# Editing an antibody Fv against a STAS-like domain

The target is a STAS-like domain-containing protein from Gammaproteobacteria: MNTIKVFELSGKNAVSIQGGRKLHEKIKDDLLAGRSVELDFEGVKIFASPFFNSSIGVFIKDIPIQTLMQRLEVKNLEQNGKELLNHVIDNAIRYYKSEGSIKNAFDEDPSEH

The starting binder is an antibody Fv: VH: QVQLKQSDAELVKPGASVKISCKASGYSSDGLNMHWVKQKPEQGLDWIGYIALFINFVKYNEKFKDKVTLTADKSSSTASMHLNSLTSEDSAVYFCKRNEAGSAYWGQGTTLTVSS VL: DILMTQSHKFMSTSVGDRVSITCKASQDVGDDLAWYQQKPGRSPKVLIYSASKRYTGVPDRFTGSGSGTDFTLTISNVQSEDLTDYFCQQYKNYPWTFGVGTKLELK

Predicted structure:
Amino acid sequence: MNTIKVFELSGKNAVSIQGGRKLHEKIKDDLLAGRSVELDFEGVKIFASPFFNSSIGVFIKDIPIQTLMQRLEVKNLEQNGKELLNHVIDNAIRYYKSEGSIKNAFDEDPSEH
Amino acid sequence: QVQLKQSDAELVKPGASVKISCKASGYSSDGLNMHWVKQKPEQGLDWIGYIALFINFVKYNEKFKDKVTLTADKSSSTASMHLNSLTSEDSAVYFCKRNEAGSAYWGQGTTLTVSS
Amino acid sequence: DILMTQSHKFMSTSVGDRVSITCKASQDVGDDLAWYQQKPGRSPKVLIYSASKRYTGVPDRFTGSGSGTDFTLTISNVQSEDLTDYFCQQYKNYPWTFGVGTKLELK
Repeated sequence: MNTIKVFELSGKNAVSIQGGRKLHEKIKDDLLAGRSVELDFEGVKIFASPFFNSSIGVFIKDIPIQTLMQRLEVKNLEQNGKELLNHVIDNAIRYYKSEGSIKNAFDEDPSEH
Repeated sequence: QVQLKQSDAELVKPGASVKISCKASGYSSDGLNMHWVKQKPEQGLDWIGYIALFINFVKYNEKFKDKVTLTADKSSSTASMHLNSLTSEDSAVYFCKRNEAGSAYWGQGTTLTVSS
Repeated sequence: DILMTQSHKFMSTSVGDRVSITCKASQDVGDDLAWYQQKPGRSPKVLIYSASKRYTGVPDRFTGSGSGTDFTLTISNVQSEDLTDYFCQQYKNYPWTFGVGTKLELK
């Protein structure tokens, strides 16, 4: 399992699209090949949706959520980061399944306050 | 398709603790969150909270935060709800619920009876 | 917490009639409102989501309307199998909250 220290890529602030793309490029080949990756968020304190969307959310296009859950491990992510990542992944699932009848399920699972 | 199978009905004494489980089978690619709902006769339904299975994040209704602990095991596809310090007010039917693309899925319910 | 109020605990009707069940939210929930049917001893079944959209496989006789705080589930041409419990749920904000239900009975 390859462990990525996210602080070394983003520093304290995991907020930008560009930072997310750097992380995505670091992990995409392993995840697409079926290898496991661990993301270590030690030292990362500020999070924003553009970072999580461009680093992790975009995988939902090509990788089923159950498979992603098996291949991607996350550690040392603070509670506010966990909640935000969960919302980003949930939104990505709805987005990439929004062609046709799939939109019906999205309306039953409301967004956070 | 996706089915949620809950553990059997429980009859327990006041002060005890209980664990209610919910096992998912026939997984689809989009089941991220498991919600829990309490139903008492004549009192309607209360949302307890959810667990995000991917990152083991839990959000509670404040009403239940001191009563309930939600956990999950990704390897067995099982979510569990632990209730502590049981009283007669905890007697209810408990449901797990999960959204899937194109539908919503509910477990069959687990009846908890707390009797002295 | 957003309080969901169904003003009638019981409503009497006859097969073939049209009945309307109401639900009021204590604050604006937009269209983030669902209607459920529940038969005794069974799990809830979603009928309507987004205030007015019918779930797949739900008969056309079930119609949802309203927005904001005032919502209505209308059942046209009531069938005998429709004589059961109905409740609303808002999913605009956590905690999710439910109406206590309206039981539809034979007149």

Numbering is sequential along each chain. Binder residues are marked heavy or light, and unmarked residues belong to the target. All structures and outcomes here are computed, and none has been checked by experiment.

The site is mostly helical, and the heavy chain makes nearly all the starting contacts. Heavy L32 and heavy F54 cover a hydrophobic patch that includes I65, M69, L72, I89 and I93. Beside it runs a polar stretch, where heavy N33 hydrogen-bonds to N86, heavy I55 and heavy F57 lie against K82, and heavy K59 forms a salt bridge with E83.

## 1. Light Y91H

Light Y91H is predicted to be neutral. Neither ring makes a lasting target contact from this CDR-L3 position, which may explain the indifference, although the pose moves. The starting design stays.

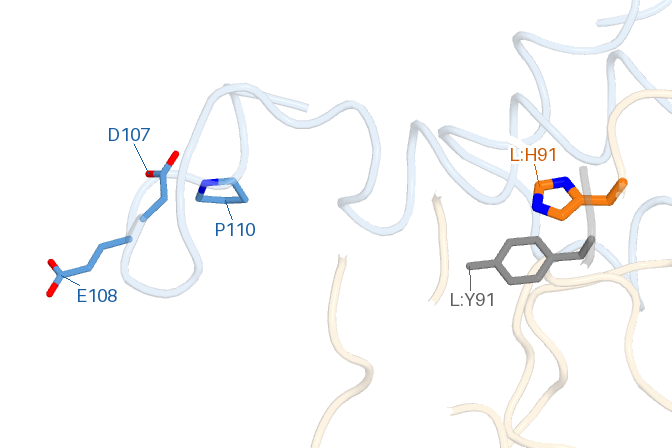
Light Y91H near D107, E108 and P110, with the old side chain gray, the new one orange and the target's residues blue. Dashes in these pictures mark polar contacts in a single prediction; the text counts only contacts that most of the models share.

## 2. Heavy F57W

With heavy F57W, predicted binding is far weaker. The CDR-H2 phenylalanine rests against Q79, K82 and E83, whereas the mutant cannot be placed reliably on the target. The larger indole may not fit against these long side chains.

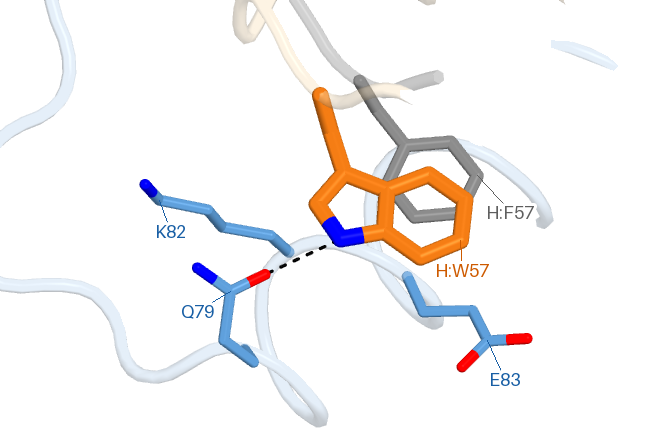
Heavy F57W with target residues Q79, K82 and E83.

## 3. Heavy I55W/light Y91L

The heavy I55W/light Y91L mutant ranks lower. In CDR-H2, tryptophan trades the isoleucine's contact with K82 for V74, L85 and N86. The pose changes and heavy A52 leaves N86, while light 91 still makes no consistent contact. Bulk at heavy 55 is the likelier cause, though the edits are not separated.

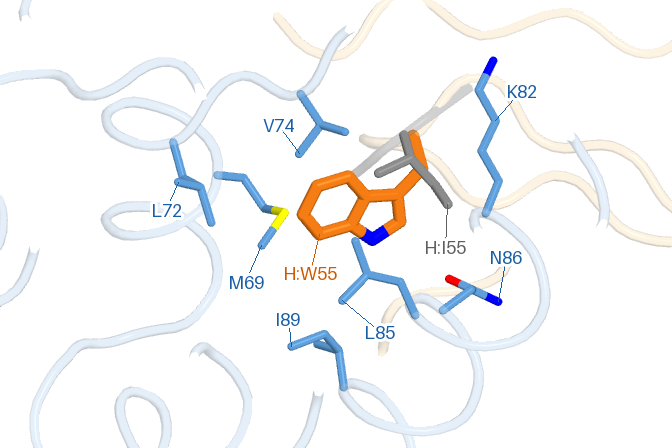
Heavy I55W among target residues including V74, K82, L85 and N86.

## 4. Heavy S28I/heavy A101M/light Y49H

For heavy S28I/heavy A101M/light Y49H, predicted affinity increases. Two small residues without stable contacts become larger ones that reach the target: heavy I28 in CDR-H1 meets Q66, and heavy M101 in CDR-H3 meets K97 and S98. Framework position light 49 stays out of contact.

In the adjusted pose, heavy N33 adds a hydrogen bond to D90 and heavy F54 reaches L68, while heavy L32 loses I89. Nonpolar packing against the stems of polar side chains plausibly helps, but no one edit can be credited. All three are carried forward in the best design so far.

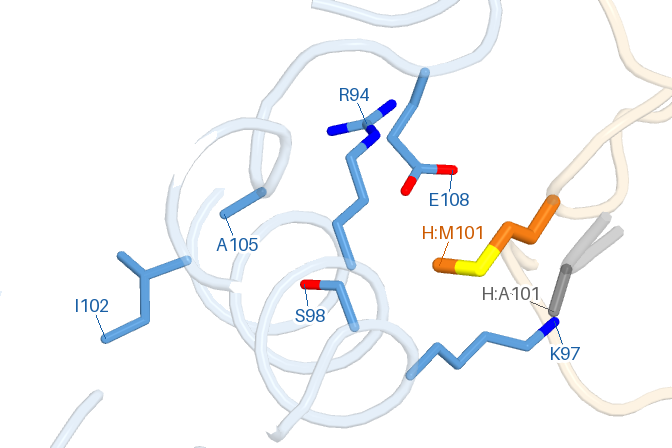
Heavy A101M with nearby target residues including R94, K97 and S98.

## 5. Heavy S29K/heavy F54I/heavy I55D

Heavy S29K/heavy F54I/heavy I55D is strongly disfavored by the calculation. No dependable pose emerges, so only the old contacts offer clues. In CDR-H2, heavy F54 had covered L68, M69, L72 and I89, and heavy I55 had touched K82 and N86. Shrinking one and charging the other may spoil that packing. The new CDR-H1 lysine could also repel K97, to which the backbone of heavy S29 had hydrogen-bonded.

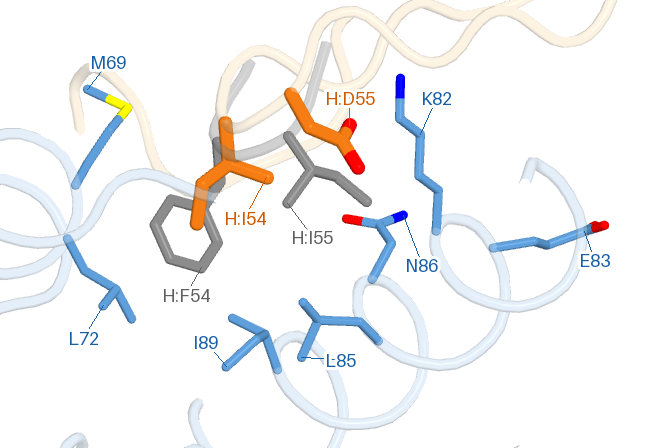
Heavy F54I and heavy I55D, overlaid on the earlier design's pose, near M69, L72, K82, N86 and I89.

## 6. Heavy I28V/heavy N33E/light S50V

Heavy I28V/heavy N33E/light S50V ranks much lower. Valine at heavy 28 retains Q66, and light 50 in CDR-L2 is disengaged with either residue. The main suspect is heavy E33 in CDR-H1. It keeps the hydrogen bond to N86 but sets a negative charge beside D90, to which asparagine could donate a hydrogen bond. As the binder moves, heavy F54 loses L68 and framework residue heavy K74 bonds to the L72 backbone.

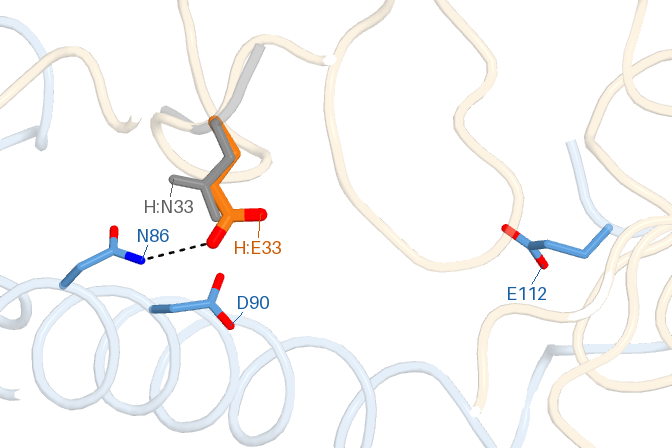
Heavy N33E with target residues N86, D90 and E112.

## 7. Heavy I28S/heavy Y50H/heavy A52T

With heavy I28S/heavy Y50H/heavy A52T, predicted affinity decreases sharply. Serine only grazes Q66, where isoleucine had packed. In CDR-H2, heavy 50 remains marginal to N86, and heavy T52 adds a hydrogen bond to that residue. The pose shifts, bringing heavy I55 onto V74, but heavy N33 loses both its hydrogen bonds and heavy F54 loses L68. The new bond to N86 may come at the expense of a better arrangement.

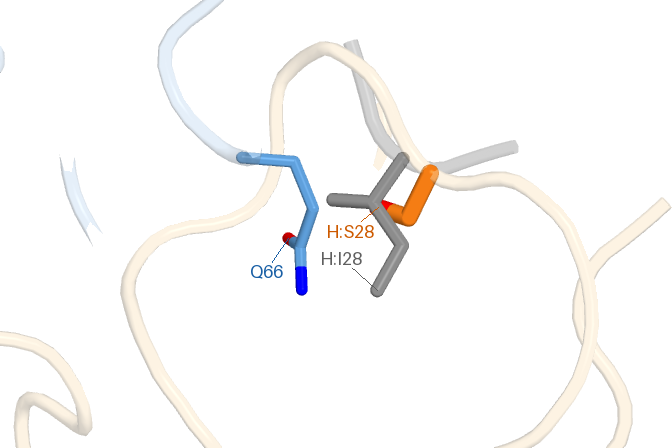
Heavy I28S beside target residue Q66.

## 8. Light W96R

Light W96R leaves predicted binding about the same. Neither side chain engages the target consistently from this CDR-L3 position, so even a new positive charge seems to matter little. The edit is not kept.

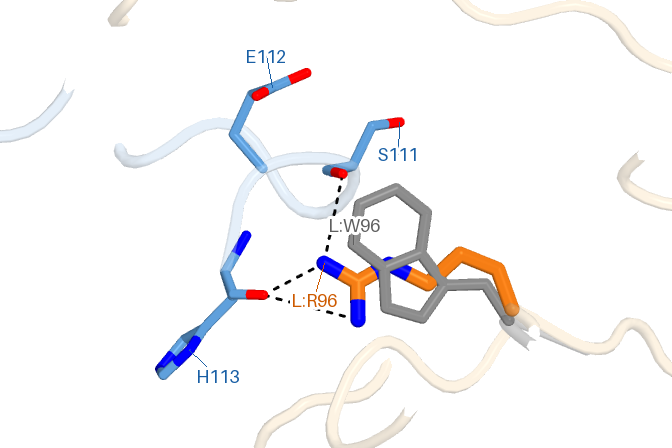
Light W96R near target residues S111, E112 and H113.

## 9. Heavy N56G

Heavy N56G is predicted to be beneficial. The CDR-H2 asparagine only brushes K82, and glycine has no stable contact. The gains appear elsewhere as the pose readjusts: heavy F54 extends to I65, and heavy K74 makes backbone-mediated hydrogen bonds with Q70 and L72. Glycine allows backbone angles that other residues resist, so it may let the loop seat better. This mutant becomes the best design so far.

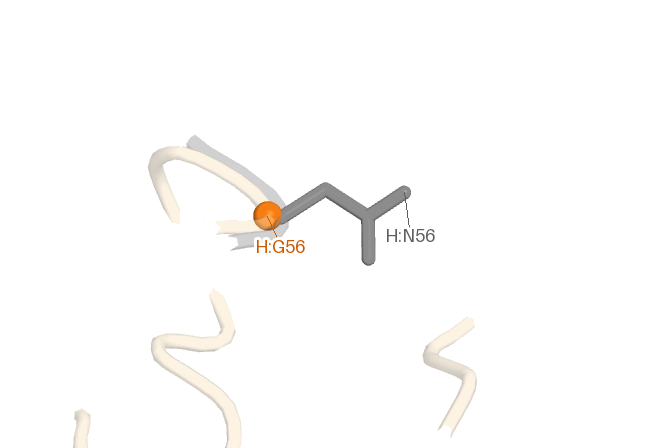
Heavy N56G, with no target residue close enough to be drawn.

## 10. Heavy Y50R/heavy I55L/heavy N99Y

Heavy Y50R/heavy I55L/heavy N99Y ranks far lower. Locally, each edit adds something. Heavy R50 exchanges a glancing contact with N86 for a salt bridge to E83, heavy L55 adds V74 to K82 and L85, and heavy Y99 in CDR-H3 packs against D107, which asparagine had scarcely reached. However, the binder repositions. Heavy F57 takes up N86, heavy A52 loses it, and heavy F54 leaves I65 and L68. The new contacts apparently do not repay these losses.

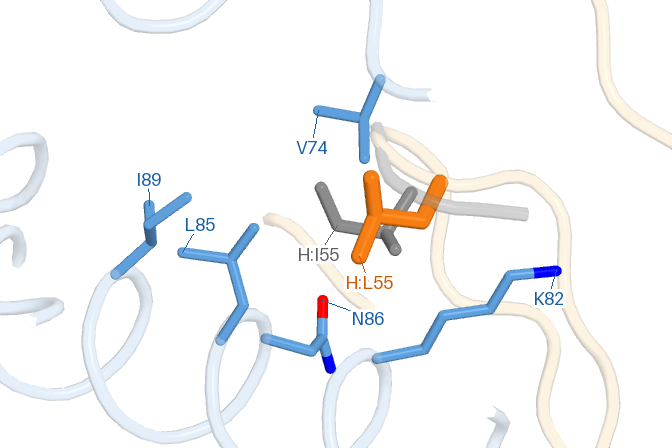
Heavy I55L with target residues V74, K82, L85, N86 and I89.

## 11. Heavy S29A/light Y55N

For heavy S29A/light Y55N, predicted binding is weaker. Heavy S29 hydrogen-bonds to K97, whereas alanine lacks the hydroxyl and only skims I65. Light 55 in CDR-L2 has no regular contact before or after. The altered pose also costs heavy I55 its contact with L85, and heavy K74 its bonds to Q70 and L72. The missing hydroxyl is a reasonable explanation, though an indirect light-chain effect is possible.

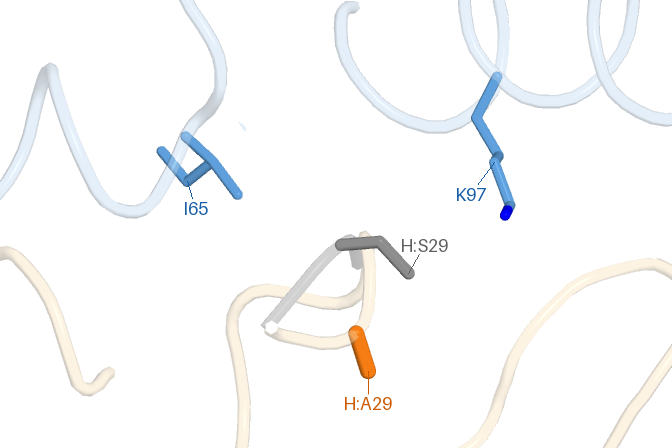
Heavy S29A with target residues I65 and K97.

## 12. Heavy A52Y

The heavy A52Y mutant is disfavored by the calculation. Tyrosine keeps alanine's packing against N86 and adds a hydrogen bond to D90, so the contacts do not explain the decline. The pose moves, perhaps because the ring needs more room than this position offers.

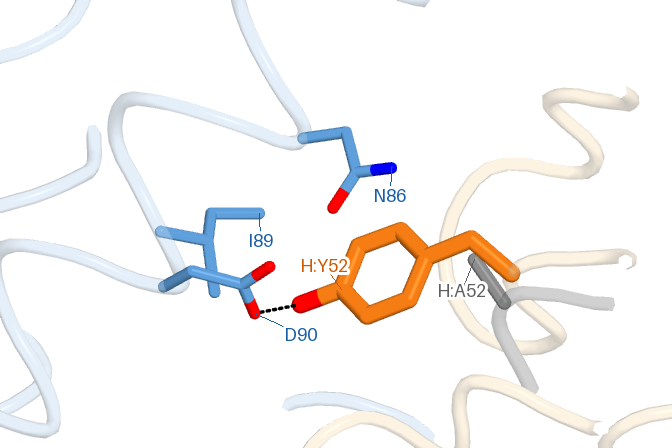
Heavy A52Y with target residues N86, I89 and D90.

## 13. Heavy L32R/heavy I55K/heavy M101Y

Heavy L32R/heavy I55K/heavy M101Y is predicted to be highly deleterious. The complex is too uncertain to read new contacts from. Previously, heavy L32 in CDR-H1 lay against I65, heavy I55 against K82 and L85, and heavy M101 against R94. Two positive charges now replace nonpolar packing residues, one beside a target lysine. That is a likely penalty, and the tyrosine's share is unknown.

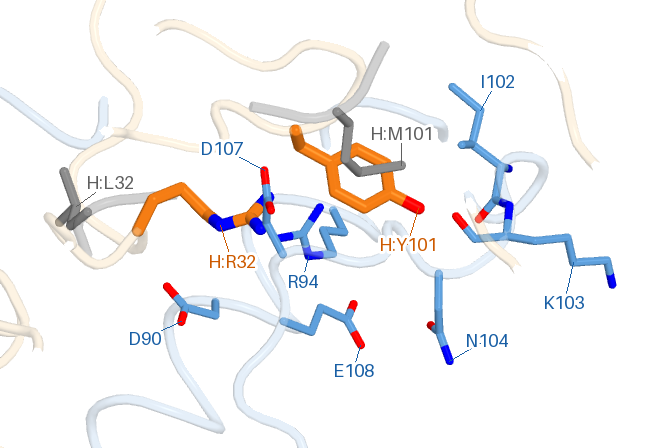
Heavy M101Y and heavy L32R, overlaid on the earlier design's pose, near target residues including D90, R94 and I102.

## 14. Heavy S29T/heavy A104Q

With heavy S29T/heavy A104Q, predicted binding is stronger. Threonine preserves the hydrogen bond to K97, and nearby heavy Y27 gains packing against Q66. Heavy 104 in CDR-H3 makes no persistent contact as either residue. The branched threonine might steady CDR-H1 while retaining a hydroxyl, but its effect is not isolated. Both edits join the best design so far.

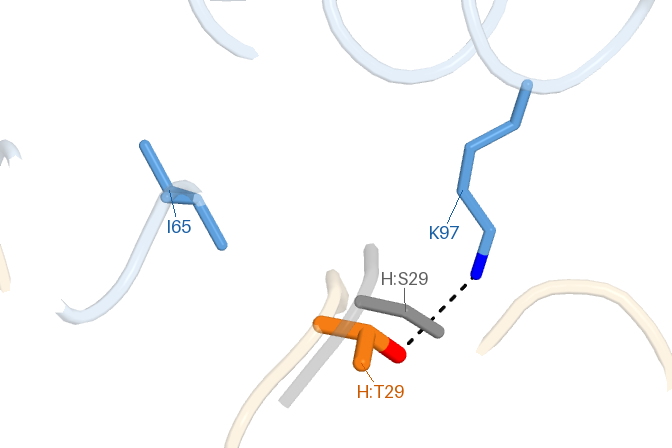
Heavy S29T with target residues I65 and K97.

## 15. Heavy F57Y/light W96L

Heavy F57Y/light W96L leaves predicted affinity essentially unchanged. Tyrosine keeps the packing against K82 and E83 and adds a hydrogen bond to E83. Light L96 reaches P110, where tryptophan had no stable contact, and heavy N33 gains a bond to D109. These additions bring no clear benefit, perhaps because exposed polar groups are already well satisfied by water. Neither edit is kept.

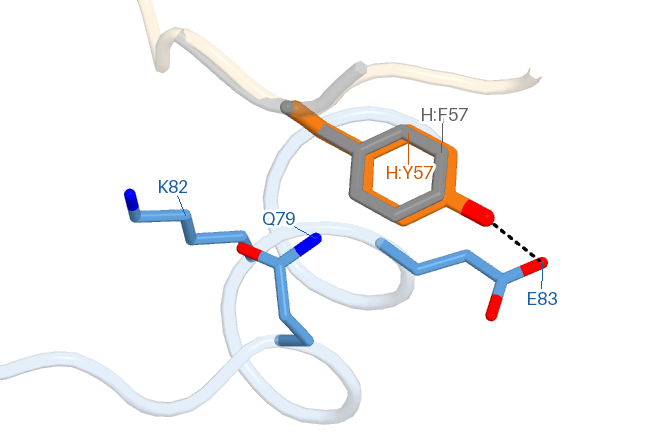
Heavy F57Y with target residues Q79, K82 and E83.

## 16. Heavy N33H/heavy L53V/heavy F57Y

The heavy N33H/heavy L53V/heavy F57Y mutant ranks much lower. Histidine holds N86 but loses D90. In CDR-H2, heavy V53 packs against M69, which leucine had hardly touched, and heavy Y57 spreads onto Q79 and N86.

The pose changes, with heavy L32 gaining I89 and D90 and heavy Y50 bonding to N86. Meanwhile, heavy Y27 leaves P64 and Q66, and heavy T29 loses K97. Since heavy F57Y was tolerated in mutant 15, suspicion falls on the other two edits, especially the loss of asparagine at heavy 33.

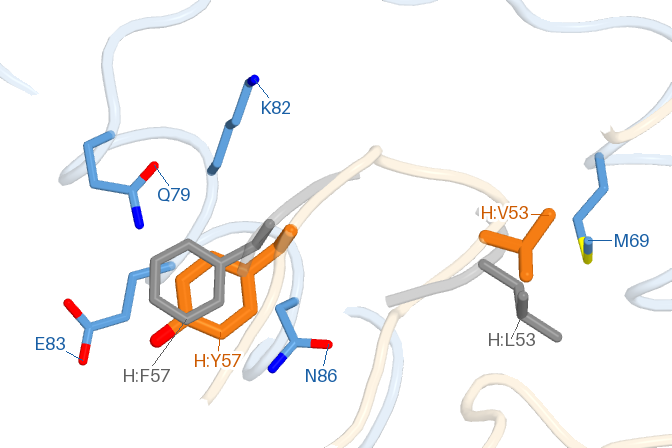
Heavy F57Y and heavy L53V with target residues M69, Q79, K82, E83 and N86.

## What the predictions favor

The best design overall is mutant 14, which carries heavy S28I/S29T/N56G/A101M/A104Q and light Y49H. It ranks far higher than the start, and its interface is predicted with confidence.

Its sequence is: VH: QVQLKQSDAELVKPGASVKISCKASGYITDGLNMHWVKQKPEQGLDWIGYIALFIGFVKYNEKFKDKVTLTADKSSSTASMHLNSLTSEDSAVYFCKRNEMGSQYWGQGTTLTVSS VL: DILMTQSHKFMSTSVGDRVSITCKASQDVGDDLAWYQQKPGRSPKVLIHSASKRYTGVPDRFTGSGSGTDFTLTISNVQSEDLTDYFCQQYKNYPWTFGVGTKLELK

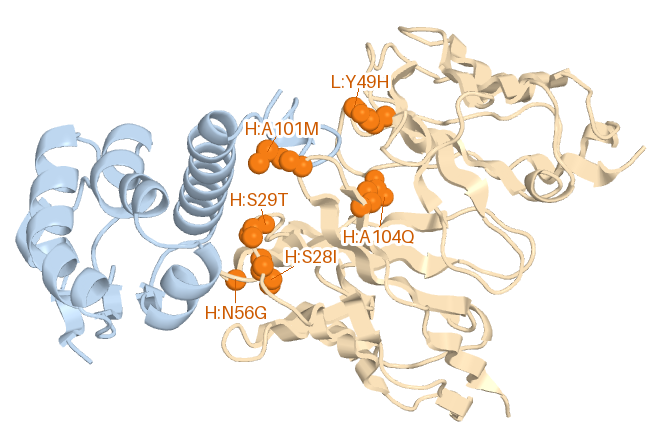
The whole final complex, with the target pale blue, the binder pale orange and side chains that differ from the start as orange spheres.

The predictions favor a nonpolar center, with heavy F54 spanning I65, L68, M69, L72 and I89, flanked by heavy L32 and heavy I55. Heavy 57 suits phenylalanine or tyrosine against K82 and E83. Alanine at heavy 52 and glycine at heavy 56 appear to help CDR-H2 sit well.

Around that center, the favored design has a neutral amide at heavy 33 for N86 and D90, and a small hydroxyl side chain at heavy 29 for K97. Heavy D30 pairs with K97, heavy K59 with E83, and heavy K74 with E73 and the nearby backbone. At the rim, heavy Y27 and heavy I28 pack against Q66, and heavy M101 against R94 and K97. The light chain touches only P110 and H113.

The clearest edits to avoid are tryptophan at heavy 57 and tyrosine at heavy 52, each disfavored alone. Combined edits also argue against charge at heavy 32, 33 or 55. An added hydrogen bond or salt bridge is not enough to improve predicted binding here, particularly when heavy F54 or heavy N33 loses contacts in exchange.